The target is L-rhamnose mutarotase from Paenibacillus.

Target sequence: MITMKLRVATLHPDKIDEYERLHNEIPEMNIKHIREAGYAKLQIFRQGLQLMMYLEWDSTTEIPDRFVDEEVEAAWHRLTEPCFSRTWEEVPMIFSLDQPRINGYVVF

Starting binder sequence: QKEKKLTKKERKKVQKRLKKELRKIAKEASKLGGVEEARESYELVEKLKKKLSPAERQELLRILYRDGFGFDFMPLSTALANIDQ

Folding the sequences together gives this model.
């Protein structure tokens, strides 16, 4: 099952370069954790201070008994947390071209 | 240190219990909001981790990372939205 999500967050003005540098240097173990969790896509876009994260989670690619290195995750959290003036928030999808319809009404 | 292996059935039972605990944490933290809710979420999750065996802690980390809490700075309630269908 594919799940699509959009999330938004806001950076502190003096953290733009730091946030982008952190992602240019993201450790391979963090990437491995993301892929093994089932994420087929994770892209972050920036407009000014606004960040936009697009996610596709694919349940068929999740590795159920994967190892997650807690120290690697904690280090990433310590580095990225100070960058945000607003936390990530979910943005609801209001339209999908792929949404099935019956008599013009969306089928959930 | 390598953790003690859980069977597939044991992992599912642990996952179910941990998700229930995480929903309680998310509800408590949601009394705040914004950055404070996110920080409280992480603090309460850290307290939960201290009560877990290494194998259970791994299951917790797997749950958290599937919902994005492990790589995003967000309230736990935001991360758990897919669990509460």
């Amino acid at each position: 099952m594919i799940t699509m999500k959009l999330r938004v967050a806001t950076l502190h003005p003096d953290k733009i370069d730091e946030y982008e540098r952190l992602h240019n240097e993201i450790p391979e173990m963090n990437i491995k954790h993301i892929r093994e969790a089932g994420y087929a896509k994770l892209q972050i876009f920036r407009q000014g201070l606004q960040l936009m994260m697009y996610l596709e989670w694919d349940s068929t690619t999740e590795i159920p008994d994967r190892f997650v290195d807690e120290e690697v995750e904690a280090a990433w959290h310590r580095l990225t947390e100070p960058c945000f003036s607003r936390t990530w928030e979910e943005v609801p999808m209001i339209f999908s071209l792929d949404q099935p319809r019956i008599n013009g009404y969306v089928v959930f | 240190q390598k953790e003690k292996k859980l069977t597939k059935k044991e992992r599912k039972k642990v996952q179910k219990r941990l998700k229930k605990e995480l929903r309680k944490i998310a509800k408590e933290a949601s009394k705040l909001g914004g950055v404070e809710e996110a920080r409280e979420s992480y603090e309460l999750v850290e307290k939960l981790k201290k009560k877990l065996s290494p194998a259970e802690r791994q299951e917790l980390l797997r749950i958290l990372y599937r919902d994005g809490f492990g790589f995003d700075f967000m309230p736990l309630s935001t991360a758990l939205a897919n669990i509460d269908q």

All structures and binding outcomes here are computed predictions, and none has been measured.

Judge the variant that changes the binder's arginine 11 to serine and methionine 74 to glutamate: does binding drop? Arg11 grazes target Pro64 and Asp65, while Met74, in a loop, rests on target Arg7 and Trp88. Yes, predicted binding drops, and the starting design remains the incumbent, the best so far. Glu74 forms a salt bridge with Arg7, but Ser11 loses touch, as does the binder's Val35, and its Tyr65 stops hydrogen bonding to target Glu73. The new charge pair may not repay these losses.

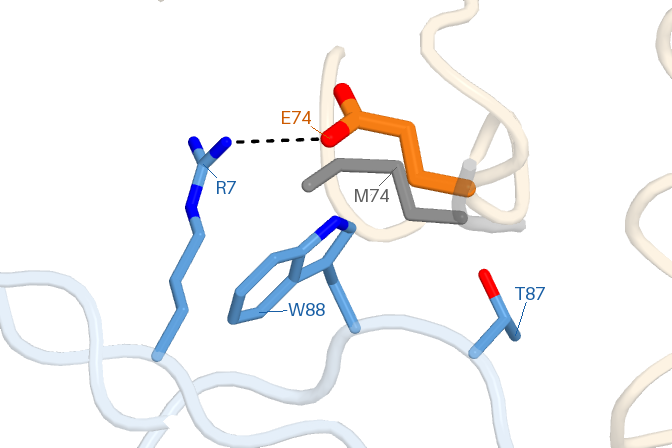
Methionine 74 to glutamate near target Arg7, Thr87 and Trp88, with the old side chain gray, the new one orange and target residues blue. Each close-up shows one of several predicted models, with close polar atoms joined by dashes; only those that persist from model to model count as bonds in the text.

What impact do tyrosine 65 to isoleucine, aspartate 67 to alanine and asparagine 82 to serine have? In helix 3, Tyr65 lies against target His33, Ile34 and Glu73, hydrogen bonding to the last, and Asp67's backbone bonds to target Arg7. Asn82 brushes target Lys5. Predicted binding strength increases, making this the incumbent. Ile65 meets target His33, Val68 and Glu73, Ala67 keeps the backbone bond, and Ser82 adds a hydrogen bond to Arg7. Compact hydrophobic packing and the added bond could both help.

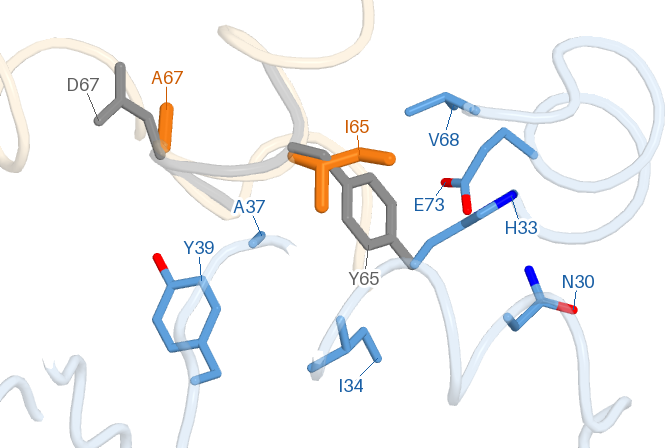
Tyrosine 65 to isoleucine and aspartate 67 to alanine, with target His33, Ile34, Val68 and Glu73.

Do lysine 49 to glycine and arginine 62 to serine compromise recognition? Lys49, in helix 2, pairs with target Glu70, and Arg62, in helix 3, packs and hydrogen bonds along target Asp65 and Arg66. No, predicted recognition is essentially unaffected, so the incumbent stays. Gly49 makes no lasting contact, and Ser62 keeps only its backbone bond to target Arg66. The binder's Glu46 no longer sits near Glu70, and relieving that repulsion may offset the losses.

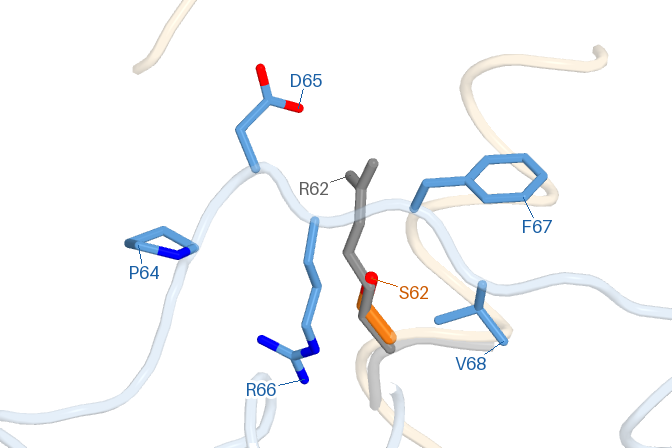
Arginine 62 to serine beside target Asp65 and Arg66.

How would you characterise the effect of arginine 39 to isoleucine, arginine 57 to leucine and arginine 62 to glutamine on the bound state? Arg39, in helix 2, forms a salt bridge with target Glu81, Arg57, in helix 3, forms one with target Glu70, and Arg62 follows target Asp65 and Arg66. The modelled bound state is greatly destabilised. No reliable pose emerges, so new contacts cannot be read. Stripping positive charge from opposite an acidic surface is a plausible cause.

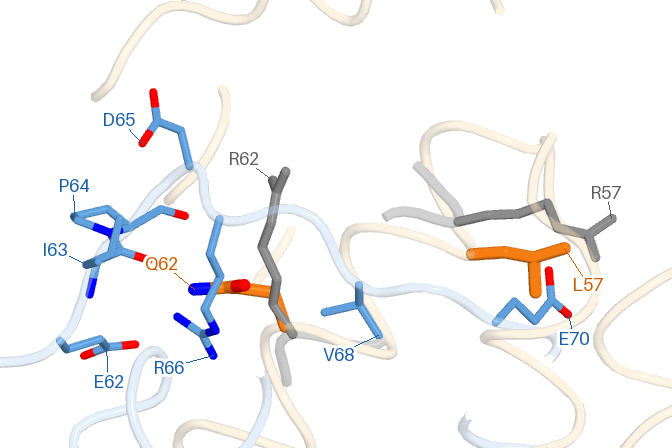
Arginine 62 to glutamine and arginine 57 to leucine, laid onto the earlier design's pose near target Asp65, Arg66 and Glu70.

Does combining arginine 57 to leucine, arginine 62 to tryptophan and methionine 74 to phenylalanine improve binding? The arginines engage target Glu70 and the Asp65–Arg66 stretch respectively, and Met74 touches target Arg7 and Trp88. No, predicted binding is much worse. Trp62 and Phe74 cover much the same target residues, but Leu57 can only lean on Glu70. The lost salt bridge is a suspect, as is the added aromatic bulk.

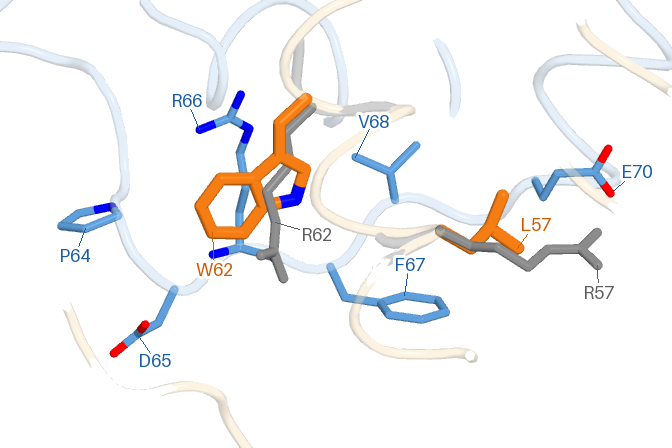
Arginine 62 to tryptophan and arginine 57 to leucine, with target Pro64, Asp65, Arg66 and Glu70.

True or false: with phenylalanine 73 to threonine and alanine 79 to arginine, the binder falls behind the incumbent? Phe73, in the loop, sits against target Glu81, Phe84 and Thr87, and Ala79 skims target Arg7. False, it is predicted to bind about as well. Thr73 still touches Thr87 and hydrogen bonds to target His77, perhaps compensating for the missing ring. Arg79 finds no steady partner.

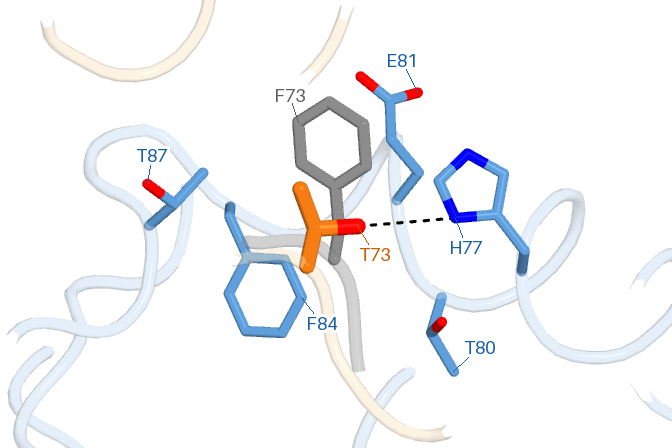
Phenylalanine 73 to threonine among target His77, Glu81, Phe84 and Thr87.

Judge leucine 61 to glutamine with aspartate 72 to asparagine: does binding drop? Leu61, in helix 3, contacts target Val68 and Glu70. Asp72, in the loop, hydrogen bonds to target Tyr19, Trp76 and Trp88 and touches Thr80 and Phe84. No, predicted binding holds steady. Gln61 keeps leucine's partners, while Asn72 rests on target Arg7 and Trp88 without those hydrogen bonds, suggesting that they are dispensable.

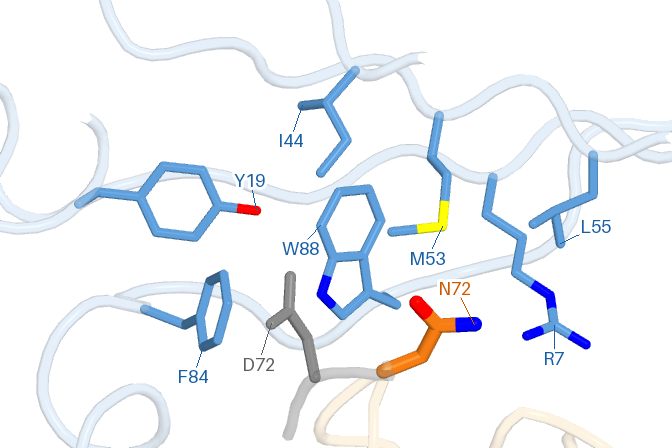
Aspartate 72 to asparagine near target Arg7, Tyr19, Phe84 and Trp88.

What impact do arginine 11 to isoleucine, glutamate 46 to lysine and phenylalanine 71 to proline have? Arg11 touches target Asp65, and Glu46 lies near the like-charged target Glu70. Phe71, in the loop, nestles among target Ile34, Tyr39, Leu42, Met53 and Leu55, its backbone bonding to Trp76. Predicted binding strength is about the same. Ile11 and Lys46 have no steady partners. Pro71 retains Ile34, Leu42, Met53 and the backbone bond, so a smaller nonpolar ring may suffice, perhaps helped by the relieved repulsion.

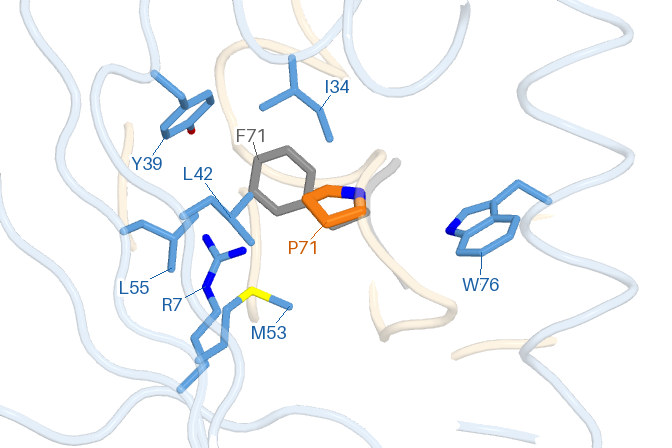
Phenylalanine 71 to proline among target Ile34, Tyr39, Leu42, Met53 and Leu55.

Do glutamate 43 to arginine and threonine 78 to valine compromise recognition? Glu43, in helix 2, has no lasting target contact, and Thr78, in helix 4, rests on target Glu89. No, predicted recognition improves greatly, and this variant becomes the incumbent. Arg43 also lacks a partner and Val78 only grazes target Trp88 and Glu90, but the binder's Phe73 gains a backbone-to-backbone hydrogen bond with Trp88. A better-seated loop or a more favourable overall charge might be responsible, though the mutated residues' own contacts explain little.

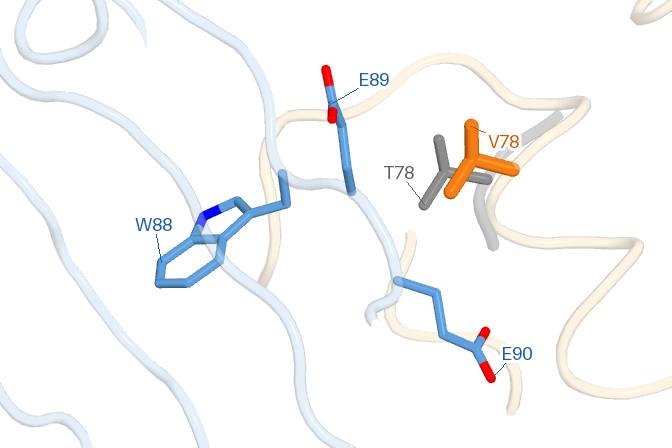
Threonine 78 to valine beside target Trp88, Glu89 and Glu90.

How do glycine 34 to threonine, leucine 61 to aspartate and arginine 66 to tyrosine affect the bound state? Gly34, in a loop, brushes target Thr87, and Leu61 contacts target Val68 and Glu70. The binder's Arg66, in helix 3, hydrogen bonds to target Tyr39 through both backbone and side chain and lies against Trp57. The modelled bound state is severely destabilised, with no trustworthy pose. Asp61 could repel Glu70, Tyr66 could fit poorly, or the loop could need glycine's flexibility.

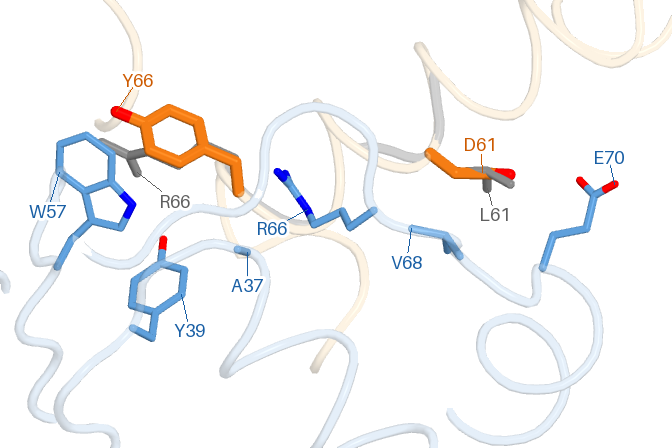
Arginine 66 to tyrosine and leucine 61 to aspartate, with target Tyr39, Trp57, Val68 and Glu70.

Does pairing leucine 61 to valine with alanine 67 to threonine improve binding? Leu61 touches target Val68 and Glu70, and Ala67's backbone bonds to target Arg7. No, the predicted effect is roughly neutral. Both new residues preserve these contacts. The bond at 67 has now survived with aspartate, alanine and threonine, probably because it uses only the main chain.

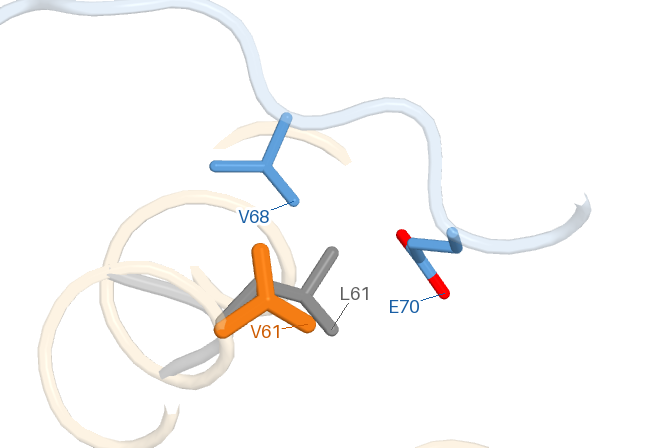
Leucine 61 to valine against target Val68 and Glu70.

True or false: leucine 61 to alanine, arginine 66 to glutamine and phenylalanine 71 to tyrosine leave the binder weaker than the incumbent? The old residues meet, in turn, target Val68 and Glu70, Tyr39 and Trp57, and Ile34, Tyr39, Leu42 and Leu55. False, predicted binding is about equal. Ala61 keeps only Val68, and Tyr71 only Ile34. Gln66 retains Trp57 and the backbone bond to Tyr39, and adds hydrogen bonds to target Glu62 and the Ala37 backbone. A flexible polar side chain seems able to replace arginine here.

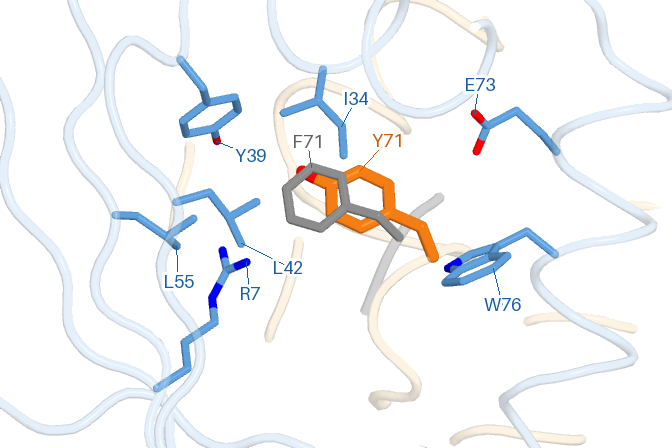
Phenylalanine 71 to tyrosine among target Ile34, Tyr39, Leu42 and Leu55.

Judge glutamate 3 to lysine, glutamine 58 to asparagine and valine 78 to serine: does binding drop? Glu3 has no steady partner, and Val78 skims target Trp88 and Glu90. Gln58, in helix 3, lies against target Phe67 and Val68, bonding to the latter's backbone. No, predicted binding holds. None of the new residues keeps a lasting contact, which suggests that Gln58's bond is expendable and that the earlier gain does not depend on valine itself.

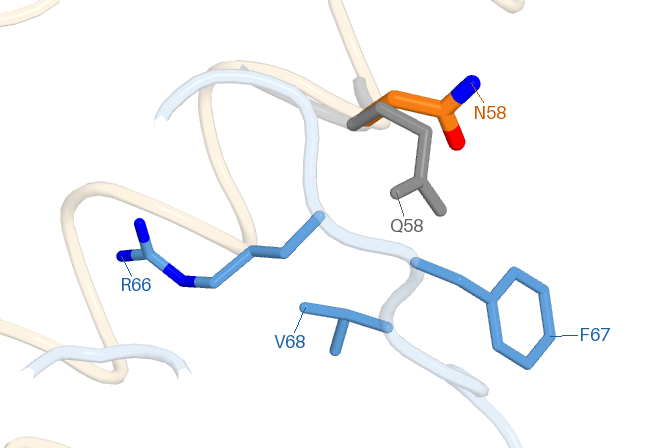
Glutamine 58 to asparagine near target Arg66, Phe67 and Val68.

What impact do lysine 5 to serine, arginine 57 to valine and arginine 66 to phenylalanine have? The binder's Lys5 grazes target Asp65, Arg57 pairs with target Glu70, and Arg66 engages target Tyr39 and Trp57. Predicted binding strength decreases sharply. Ser5 loses contact, and Val57 scarcely reaches Glu70. Phe66 keeps Trp57 and the backbone bond but cannot make the side-chain hydrogen bond to Tyr39. Losing that bond, the salt bridge or both probably matters.

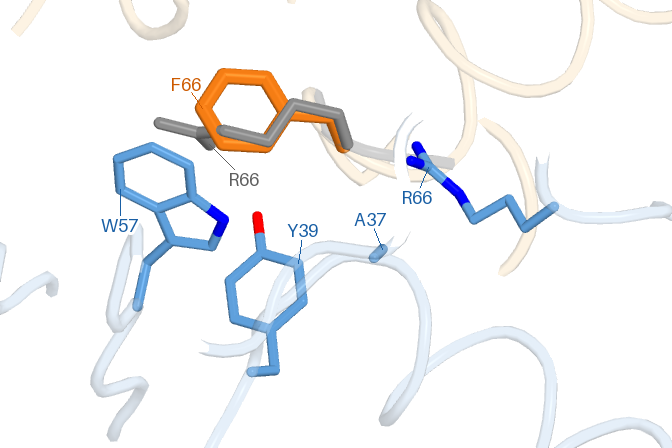
Arginine 66 to phenylalanine near target Ala37, Tyr39 and Trp57.

Do tyrosine 42 to leucine, leucine 61 to alanine and glycine 68 to alanine compromise recognition? Tyr42, in helix 2, rests on target His77, Leu61 on target Val68 and Glu70, and the loop's Gly68 brushes target Arg7 and Tyr39. Yes, predicted recognition suffers. Leu42 keeps His77, Ala61 keeps Val68, and Ala68 also grazes target Leu55. The binder's Phe71 leaves target Tyr39 and picks up Ile44 and Trp76. Since Ala61 was tolerated before, suspicion falls on the lost ring at 42 or a loop disturbed at 68.

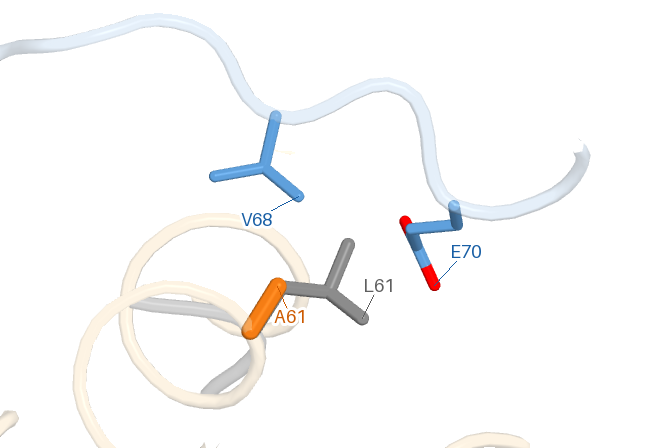
Leucine 61 to alanine beside target Val68 and Glu70.

How would you characterise the effect of arginine 39 to lysine, isoleucine 65 to leucine and arginine 66 to proline? Arg39 pairs with target Glu81, Ile65 contacts target His33, Val68 and Glu73, and Arg66 engages target Tyr39 and Trp57. The modelled bound state is strongly destabilised. Lys39 hardly reaches Glu81 despite its charge, and Leu65 loses Glu73. Pro66 touches target Ala37 and keeps the backbone bond, but gives up Trp57 and the side-chain bond to Tyr39. Proline may also strain the helix.

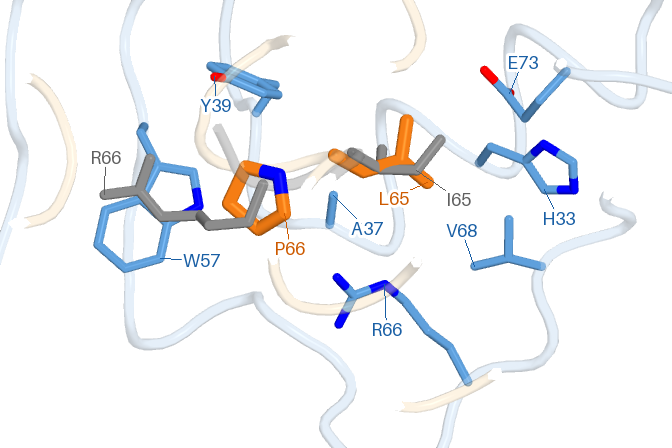
Isoleucine 65 to leucine and arginine 66 to proline, with target His33, Ala37, Tyr39, Trp57 and Glu73.

The best design overall carries tyrosine 65 to isoleucine, aspartate 67 to alanine, asparagine 82 to serine, glutamate 43 to arginine and threonine 78 to valine. It is predicted to bind far better than the starting design, with a confidently modelled interface.

Final binder sequence: QKEKKLTKKERKKVQKRLKKELRKIAKEASKLGGVEEARESYRLVEKLKKKLSPAERQELLRILIRAGFGFDFMPLSVALASIDQ

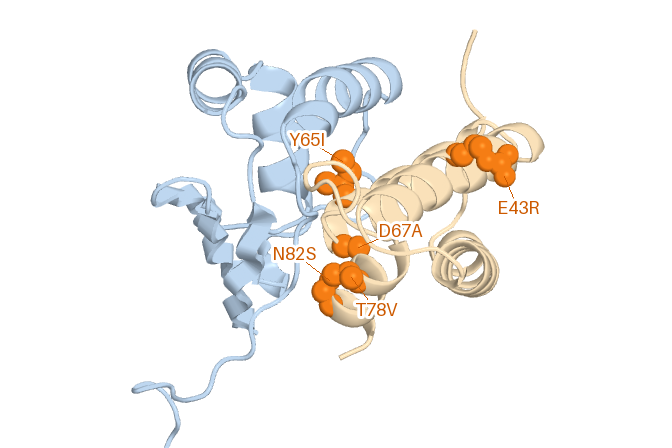
The final complex, with the target pale blue, the binder pale orange and side chains that differ from the start as orange spheres.

What does this target want from a binder? Mutations always came in groups, so each preference is an inference. The predictions favour arginines at binder positions 39 and 57, facing target Glu81 and Glu70, and a flexible hydrogen-bonding residue, arginine or glutamine, at 66 beside target Tyr39 and Trp57. They favour isoleucine at 65 against target His33 and Val68, serine at 82 bonding to target Arg7, and arginine at 43 alongside valine or serine at 78.

The binder's loop is best left with Phe71 in the target's hydrophobic patch, the backbone of 73 bonded to target Trp88, and Met74 against target Arg7 and Trp88, although side chains at 71 to 73 tolerate some change. Position 61 accepts several uncharged residues. The predictions argue against replacing Arg39 or Arg57, putting an aromatic residue or proline at 66, or placing an acid at 61, and they counsel caution with Tyr42, Met74 and the glycines at 34 and 68.